# Substitutions in a minibinder against a carboxypeptidase regulatory-like domain-containing protein from Acidobacteriota

Target sequence: MITGYNTDVRHGNRVFHVQTEDKGLANPKIETLIYVGGEILDSYRGTYEDLMAEHPVPEGAIQARMDDQHKAVIRDIKNGKYDVTPADPSLAEQSVFNDRPLDQAILEYLQQEGDTDTLELVLDEPMVPKFGEPFQVRIRARLCVSQAPVAGAEVTVRLMSSLKKAGSLAAGRTDAEGAFSVQVDLPPSQPGHLALQVSCASEFGNDEVRALITA

Starting binder sequence: NFDFFLEDLREYAENRTPAQALRFLYRQYRRFIEEYFRHYPSASPEVQFEAEQLLREFRKLMKRVLLEYLSQ

A model of the two together, with the target as the first chain:
């Protein structure tokens, strides 16, 4: 197994996340993905099929190709390949989805819609649940515009699995300050993927948060 | 695979206005992005690949909801 590369590149007002990986011997390709704001901006695919004829398969040469591809993509970013140029104002209306990242389109739409004062879960700290360890769930429920706490909201903590039906770990209601806290025991590492889900329901709507359980 | 992550998020979106659904989905998407970049740069290539597939499915779902709104 050949270790991949993951590099953050700051250029202009954006941070580019560049990830290069070997797809494995059954699919002898090297893929580089470029992200900005969680959107995949571009991808590159190289091959090492020519190296598959050697015995043993030359992992060092594959690694060198991955390195060269990764660095070339970073160089392209630093040279401005993905720089945004000012759009022609006369075409902006017609090109809402042509040249814009989906994130920007979503944010502009949501800004235009205005705010409804609905339930929002707040995490003071990110959830970092780990296999085989107790985990303290701490959340607060509030209305997203007024910031008023939501008391008596119904909270469910579930263990989600890629291989099994989800199971409940805890349930309760938010207190007068909108807070809910509970300690749950997380299972040991096992096949598949596990996630912790905290969901909250009220007359003001629903919200939820999720975190993958890791080692 | 992370398909289990999206199962009930799709259900939530079915019974909401496009604005309500998109606001909820975008919040979940941003939360997952933060978790991904905090925890997954050091994960195995398989976990990274599956998380990236989940991100793509999130974006497809949000794009479908946005396009539904714009067609109204």
């Amino acid at each position: 197994m050949i270790t991949g590369y993951n590099t953050d590149v700051r250029h202009g007002n954006r941070v580019f996340h560049v990830q290069t990986e070997d797809k494995g011997l059954a699919n002898p390709k090297i893929e580089t993905l470029i992200y900005v704001g969680g959107e995949i901006l571009d991808s590159y695919r190289g091959t090492y099929e020519d190296l598959m004829a050697e015995h043993p398969v030359p992992e060092g040469a594959i690694q060198a190709r991955m390195d060269d591809q990764h660095k070339a993509v970073i160089r392209d970013i630093k040279n401005g390949k993905y720089d945004v140029t000012p759009a022609d104002p006369s075409l902006a209306e017609q090109s809402v989805f042509n040249d814009r990242p989906l994130d920007q389109a979503i944010l502009e739409y949501l800004q235009q819609e205005g705010d409804t004062d609905t339930l929002e879960l707040v995490l003071d700290e990110p959830m970092v649940p780990k296999f085989g360890e107790p985990f303290q769930v701490r959340i607060r429920a509030r209305l997203c515009v007024s910031q008023a706490p939501v008391a008596g909201a119904e909270v469910t903590v579930r263990l989600m699995s890629s291989l099994k039906k989800a199971g409940s770990l805890a349930a309760g209601r938010t207190d007068a300050e909108g807070a809910f806290s509970v300690q749950v025991d997380l299972p040991p590492s096992q096949p598949g993927h596990l996630a912790l889900q905290v969901s909250c329901a009220s007359e003001f709507g629903n919200d939820e948060v999720r975190a993958l359980i890791t080692a | 695979n992370f398909d289990f992550f999206l199962e009930d998020l799709r259900e939530y979106a079915e019974n909401r206005t496009p604005a309500q659904a998109l606001r909820f989905l975008y919040r979940q998407y941003r939360r997952f992005i933060e978790e991904y970049f905090r925890h997954y740069p050091s994960a195995s290539p398989e976990v990274q690949f599956e998380a990236e597939q989940l991100l793509r499915e999130f974006r497809k779902l949000m794009k479908r909801v946005l396009l539904e709104y714009l067609s109204q």

All structures and binding effects described here are model predictions, and experiments might show otherwise.

## 1. Mutant E35I/K63R

In the starting binder, Glu35 (helix 2) rested against target Ala211, and Lys63 (helix 3) grazed target Leu102. Predicted affinity rose with the two substitutions, and both were carried forward. Ile35 made only light contacts around Ala211, while Arg63 lay against Leu102 and formed a salt bridge with target Asp99. The binder also shifted, so the gain could not be assigned to either substitution.

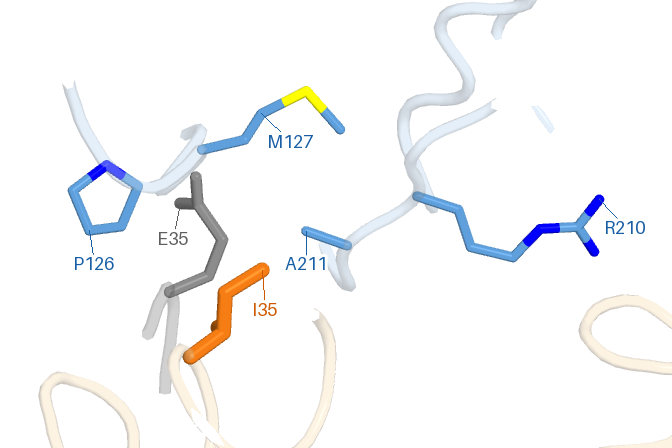
E35I with target Pro126, Met127, Arg210 and Ala211 (old side chain gray, new one orange, target residues blue). The close-ups each come from a single predicted structure, whose polar contacts are dashed; only those that persist from model to model count as bonds in the text.

## 2. Mutant N1D/R27S

Asn1, at the binder's N-terminus, brushed target Ser162 and His193, and Arg27 in helix 2 formed a salt bridge with target Asp207. Replacing both gave a large predicted loss. The mutant could not be placed reliably on the target. Serine is too short and uncharged to replace the salt bridge, a plausible cause, although Asp1 may have contributed.

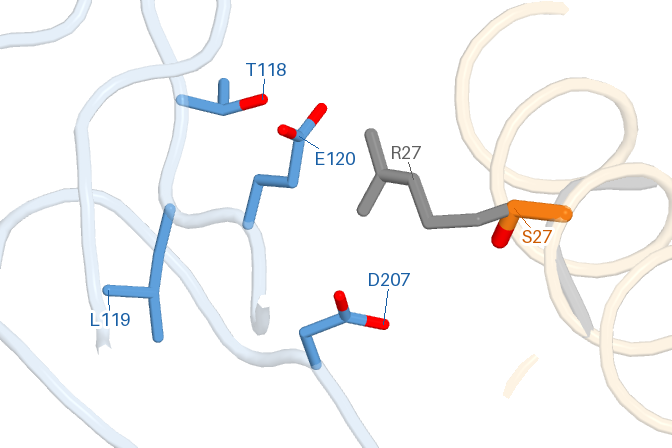
R27S, overlaid on the earlier pose, with target Thr118, Leu119, Glu120 and Asp207.

## 3. Mutant L9E

Leu9 in binder helix 1 lay against target Arg210. Predicted affinity fell relative to the best design so far. Glu9 formed a salt bridge with Arg210 but also sat near target Glu208, and repulsion between the two acids may have outweighed the new pairing.

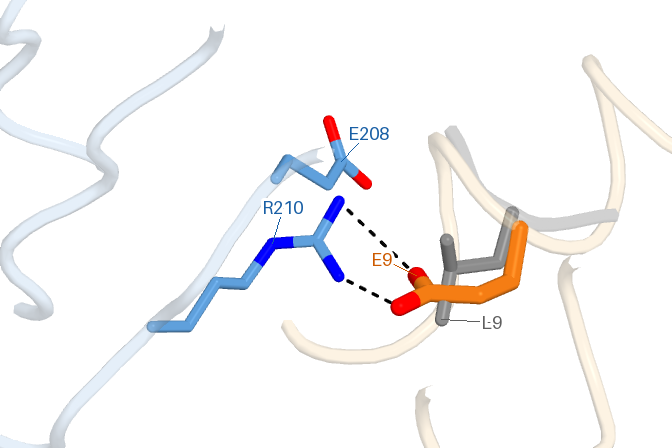
L9E with target Glu208 and Arg210, the old binder overlaid on the new pose.

## 4. Mutant Y26R

From binder helix 2, Tyr26 contacted Asp103, Ile106 and Leu107 on a target helix. Arginine was predicted to be very harmful, and no dependable binding arrangement emerged. Although it might have paired with Asp103, its flexible, charged side chain was probably a poor substitute for a ring covering the two nonpolar residues.

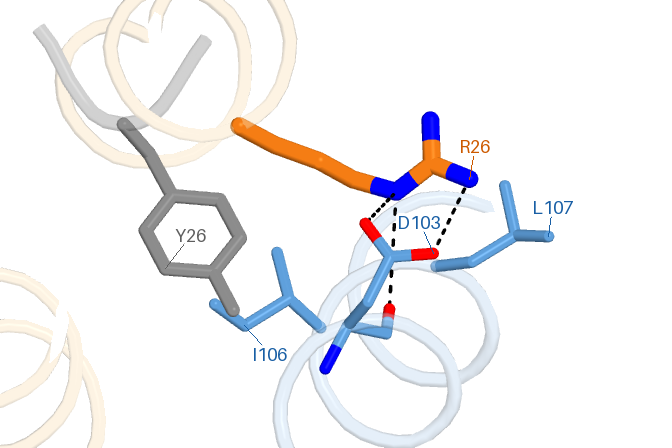
Y26R with target Asp103, Ile106 and Leu107.

## 5. Mutant L54Y

Leu54 in binder helix 3 touched target Leu212. The substitution brought a predicted loss. Tyr54 found no lasting partner, and the binder moved, separating its Phe4 from target Leu194 and Ala195 and its Phe5 from target Arg210. The larger, polar-tipped ring may not have fitted the space that leucine occupied.

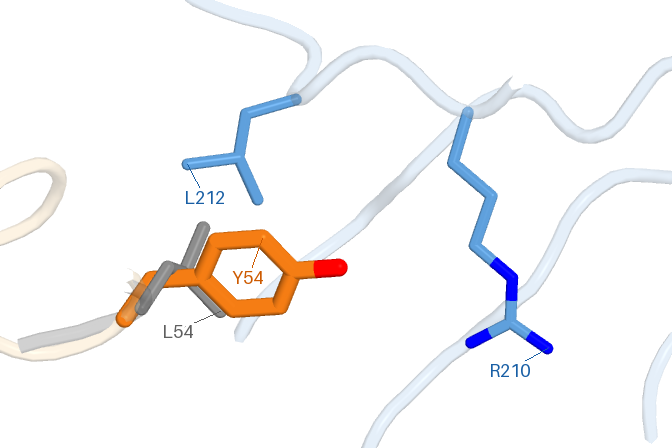
L54Y with target Arg210 and Leu212, the old binder overlaid on the new pose.

## 6. Mutant F5I/R31N

Binder Phe5 (helix 1) lay across Ala195, Arg210, Ala211 and Leu212 on the target's strands, with a backbone hydrogen bond to Arg210. Binder Arg31 (helix 2) paired with target Asp207, touched Val209 and hydrogen-bonded to the backbone of Leu121 and Glu208. Predicted affinity fell sharply. In the displaced binder, both new residues merely skimmed the target. Either the missing ring or the missing positive charge could have been responsible.

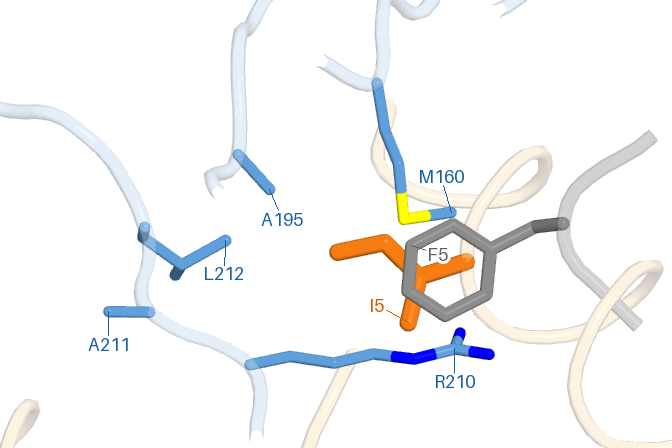
F5I with target Met160, Ala195, Arg210, Ala211 and Leu212.

## 7. Mutant F4T

Phe4 in binder helix 1 covered target Met160 to Ser162 and His193 to Ala195. Threonine produced a large predicted loss, leaving the binder's position uncertain. A small, polar side chain presumably could not span this broad patch.

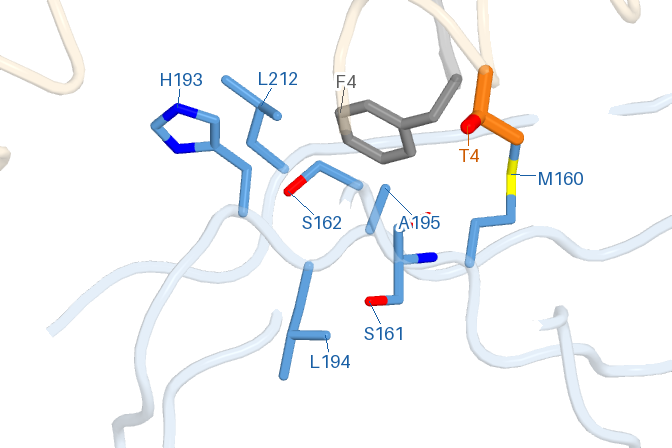
F4T, overlaid on the earlier pose, with target Met160 to Ser162, His193 to Ala195 and Leu212.

## 8. Mutant L9M/F49M

Binder Leu9 touched target Arg210, whereas Phe49 in helix 3 had no persistent target partner. The pair was predicted to be harmful. Met9 kept the Arg210 contact and Met49 remained uninvolved, so local contacts did not explain the result. Elsewhere, binder Phe4, Phe5 and Leu54 lost some packing, perhaps through a subtle change within the bundle.

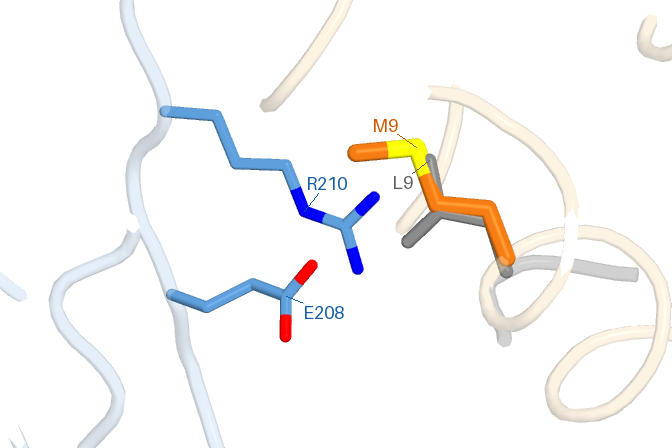
L9M with target Glu208 and Arg210.

## 9. Mutant I35F/R63K

Binder Ile35 lightly touched target Pro126, Met127, Arg210 and Ala211, while Arg63 contacted target Asp99 and Leu102. Predicted affinity fell. The binder shifted, and Phe35 reached target Leu212 as binder Leu54 lost it, suggesting that one contact had simply displaced another. Lys63 also lacked the Asp99 salt bridge, a second possible cost.

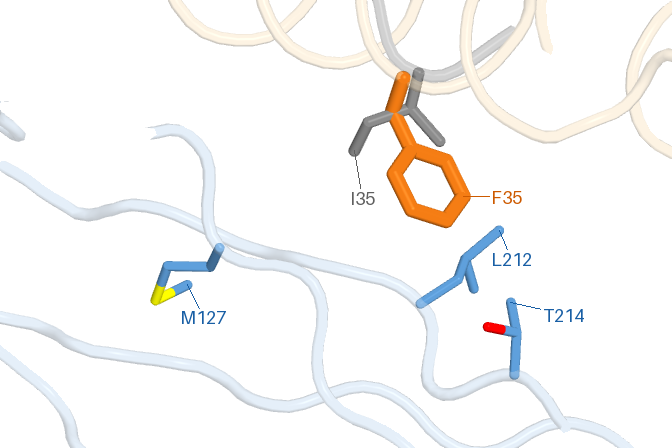
I35F with target Met127, Leu212 and Thr214, the old binder overlaid on the new pose.

## 10. Mutant Y26I

This substitution placed an aliphatic residue where binder Tyr26 met target Asp103, Ile106 and Leu107. The predicted loss was large, and the complex could not be modelled with confidence. Since arginine had also fared badly, the site seemed to need tyrosine's size and shape, with hydrophobicity alone being insufficient.

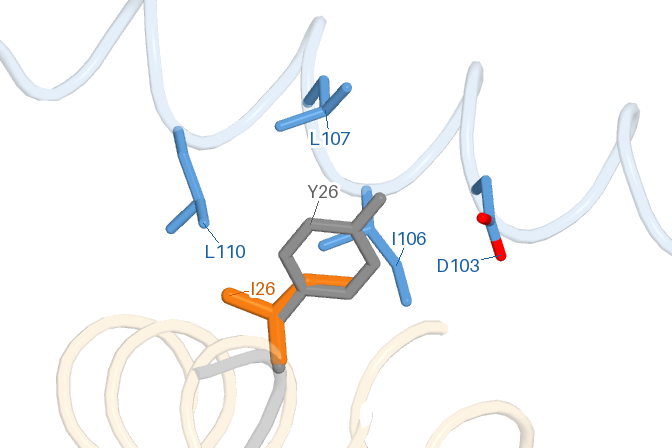
Y26I, overlaid on the earlier pose, with target Asp103, Ile106, Leu107 and Leu110.

## 11. Mutant R63K/L66I

In binder helix 3, Arg63 paired with target Asp99 and touched Leu102, and Leu66 grazed target Leu102, Ala105, Ile106 and Tyr109. Together the substitutions were predicted to be harmful. In a shifted pose, Ile66 settled against Ile106, and Lys63 kept Leu102 but not the salt bridge. Both mutants that restored Lys63 thus pointed toward arginine, although neither tested it alone.

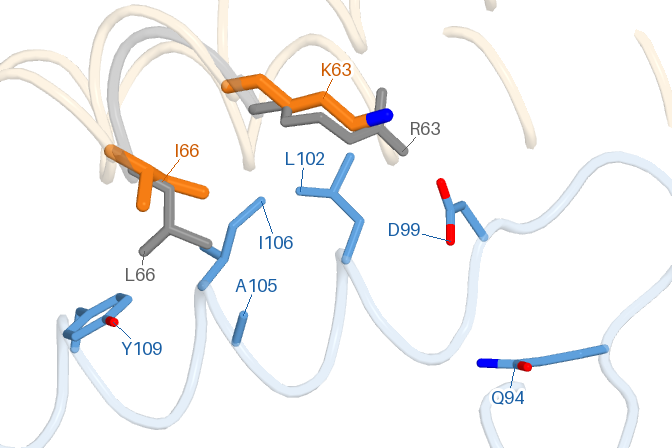
R63K/L66I with target Gln94, Asp99, Leu102, Ala105, Ile106 and Tyr109.

## 12. Mutant Y69A

Tyr69, near the end of binder helix 3, touched target Tyr109 and Glu113 and hydrogen-bonded to the latter. Alanine gave a predicted gain, and this mutant became the best design so far. Ala69 retained only Tyr109, but binder Leu66 now sat against target Ala105. Removing the ring may have let the helices fit more closely, and alanine also favors helix formation.

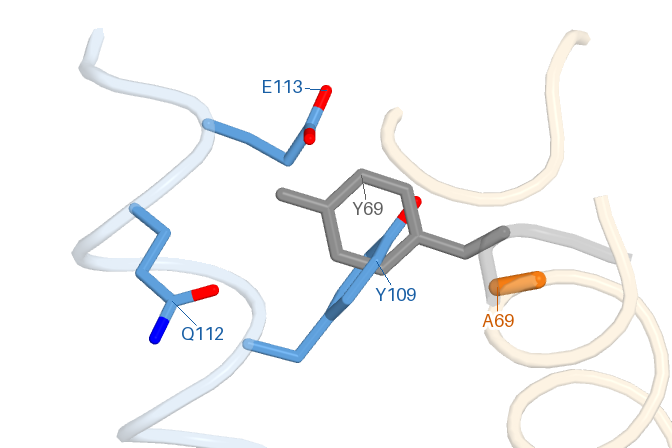
Y69A with target Tyr109, Gln112 and Glu113.

## 13. Mutant F2M/R31K

Phe2, in the binder's N-terminal loop, touched target His193, and Arg31 engaged target Asp207, Val209 and the backbone of Leu121 and Glu208. Predicted affinity rose, and both substitutions were kept. Lys31 preserved arginine's interactions, while Met2 reached target Leu212 as well as His193. The binder also moved, bringing its Leu67 onto target Phe97. The added nonpolar contacts may have accounted for the gain, but neither substitution was isolated.

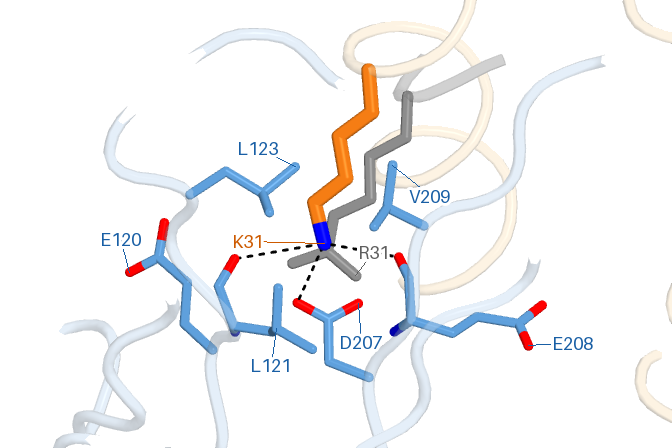
R31K with target Glu120, Leu121, Leu123, Asp207, Glu208 and Val209.

## 14. Mutant F5N

Binder Phe5 still covered target Ala195 and Arg210 to Leu212. Asparagine was predicted to be very harmful. The binder moved, and Asn5 hydrogen-bonded to target Gln197 in place of the former contacts. That bond apparently could not repay the lost aromatic packing, consistent with the earlier mutant containing Ile5.

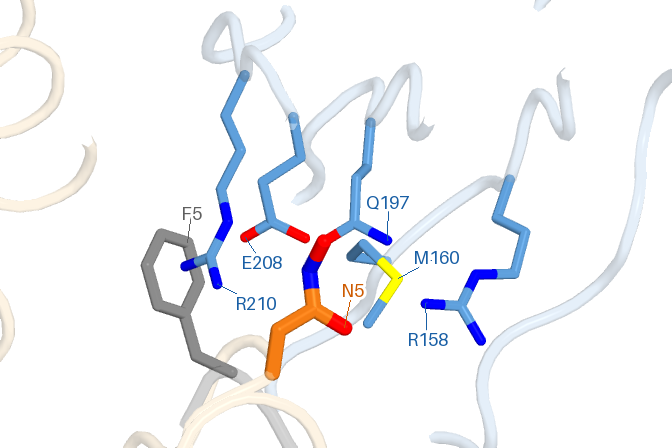
F5N with target Arg158, Met160, Gln197, Glu208 and Arg210, the old binder overlaid on the new pose.

## 15. Mutant P41L

Pro41, in binder helix 2, had no consistent contact with the target. Leucine was predicted to be helpful and was carried forward. Leu41 only brushed target Leu33, which hardly explained the gain. Replacing proline, which cannot donate a backbone hydrogen bond, may have steadied the helix.

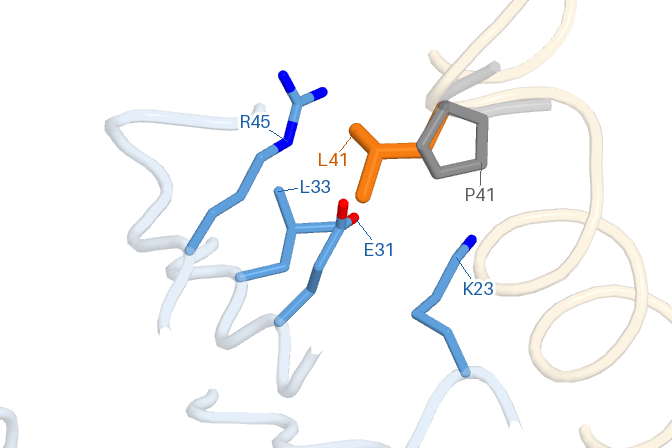
P41L with target Lys23, Glu31, Leu33 and Arg45.

## 16. Mutant F4I/R63Y

Binder Phe4 spanned target Met160 to Ser162 and His193 to Ala195, and Arg63 now contacted just Leu102 of the target. Predicted affinity fell steeply. Ile4 kept only Ser162, and Tyr63 scarcely reached Leu102. Binder Phe5 slid toward the vacated patch, abandoning target Arg210 to Leu212. Given the threonine result, losing Phe4 was the likelier cause, though Tyr63 could not be excluded.

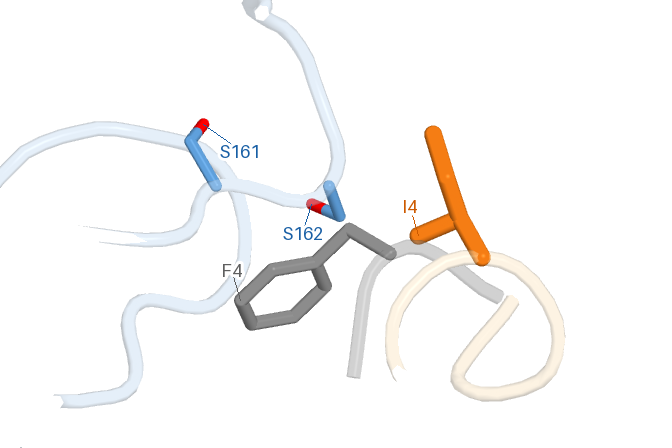
F4I with target Ser161 and Ser162, the old binder overlaid on the new pose.

## 17. Mutant I33L/R56K

Binder Ile33 (helix 2) grazed target Tyr35, and Arg56 (helix 3) had no regular partner on the target. The pair was predicted to be harmless, with affinity essentially unchanged, and was not adopted. Neither new residue held a target contact, as might be expected of conservative changes at peripheral positions.

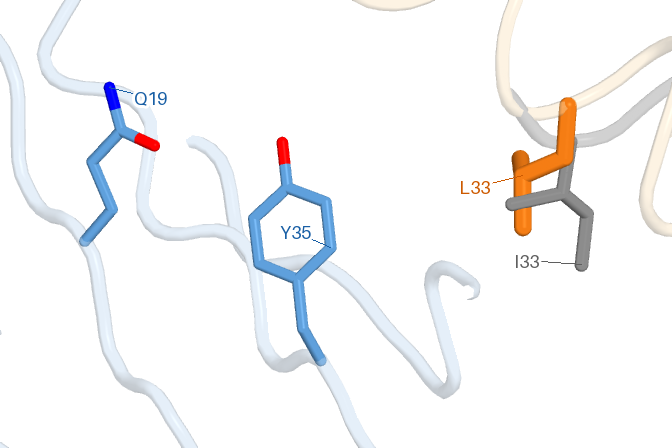
I33L with target Gln19 and Tyr35.

## Final design and target preferences

The best design overall carried F2M/R31K/E35I/P41L/K63R/Y69A. Its interface was modelled with confidence, and its predicted affinity was far above that of the starting binder.

Final binder sequence: NMDFFLEDLREYAENRTPAQALRFLYRQYRKFIEIYFRHYLSASPEVQFEAEQLLREFRKLMRRVLLEALSQ

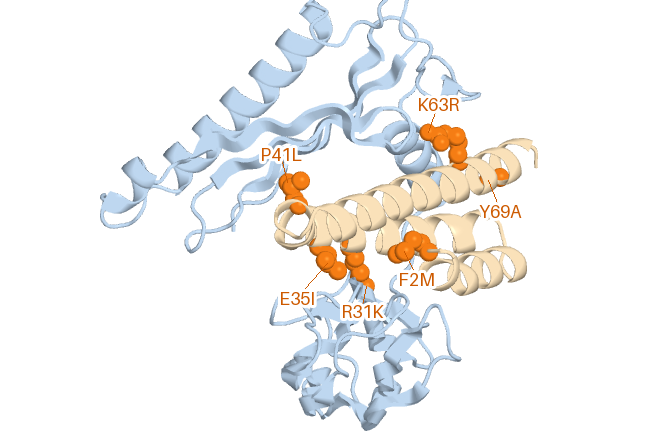
The final complex, with the target pale blue, the binder pale orange and the substituted side chains as orange spheres.

The predictions favored aromatic residues at three binder positions: Phe4 over the target's Met160 and His193 patch, Phe5 over Ala195 and Arg210 to Leu212, and Tyr26 against Ile106 and Leu107. They also supported positive residues at binder positions 27 and 31 facing target Asp207, with lysine sufficient at 31, although these were changed only in pairs with other positions.

Around this core, the predictions favored leucine at binder positions 9, 41 and 54 and a small residue at 69. Met2, Ile35 and Arg63 had support only in combination. The changes to avoid were aliphatic or polar replacements for the three rings, an acid at position 9 near target Glu208, and a bulky ring at 54. A new salt bridge or hydrogen bond did not yield a predicted gain when it came at the expense of nonpolar packing.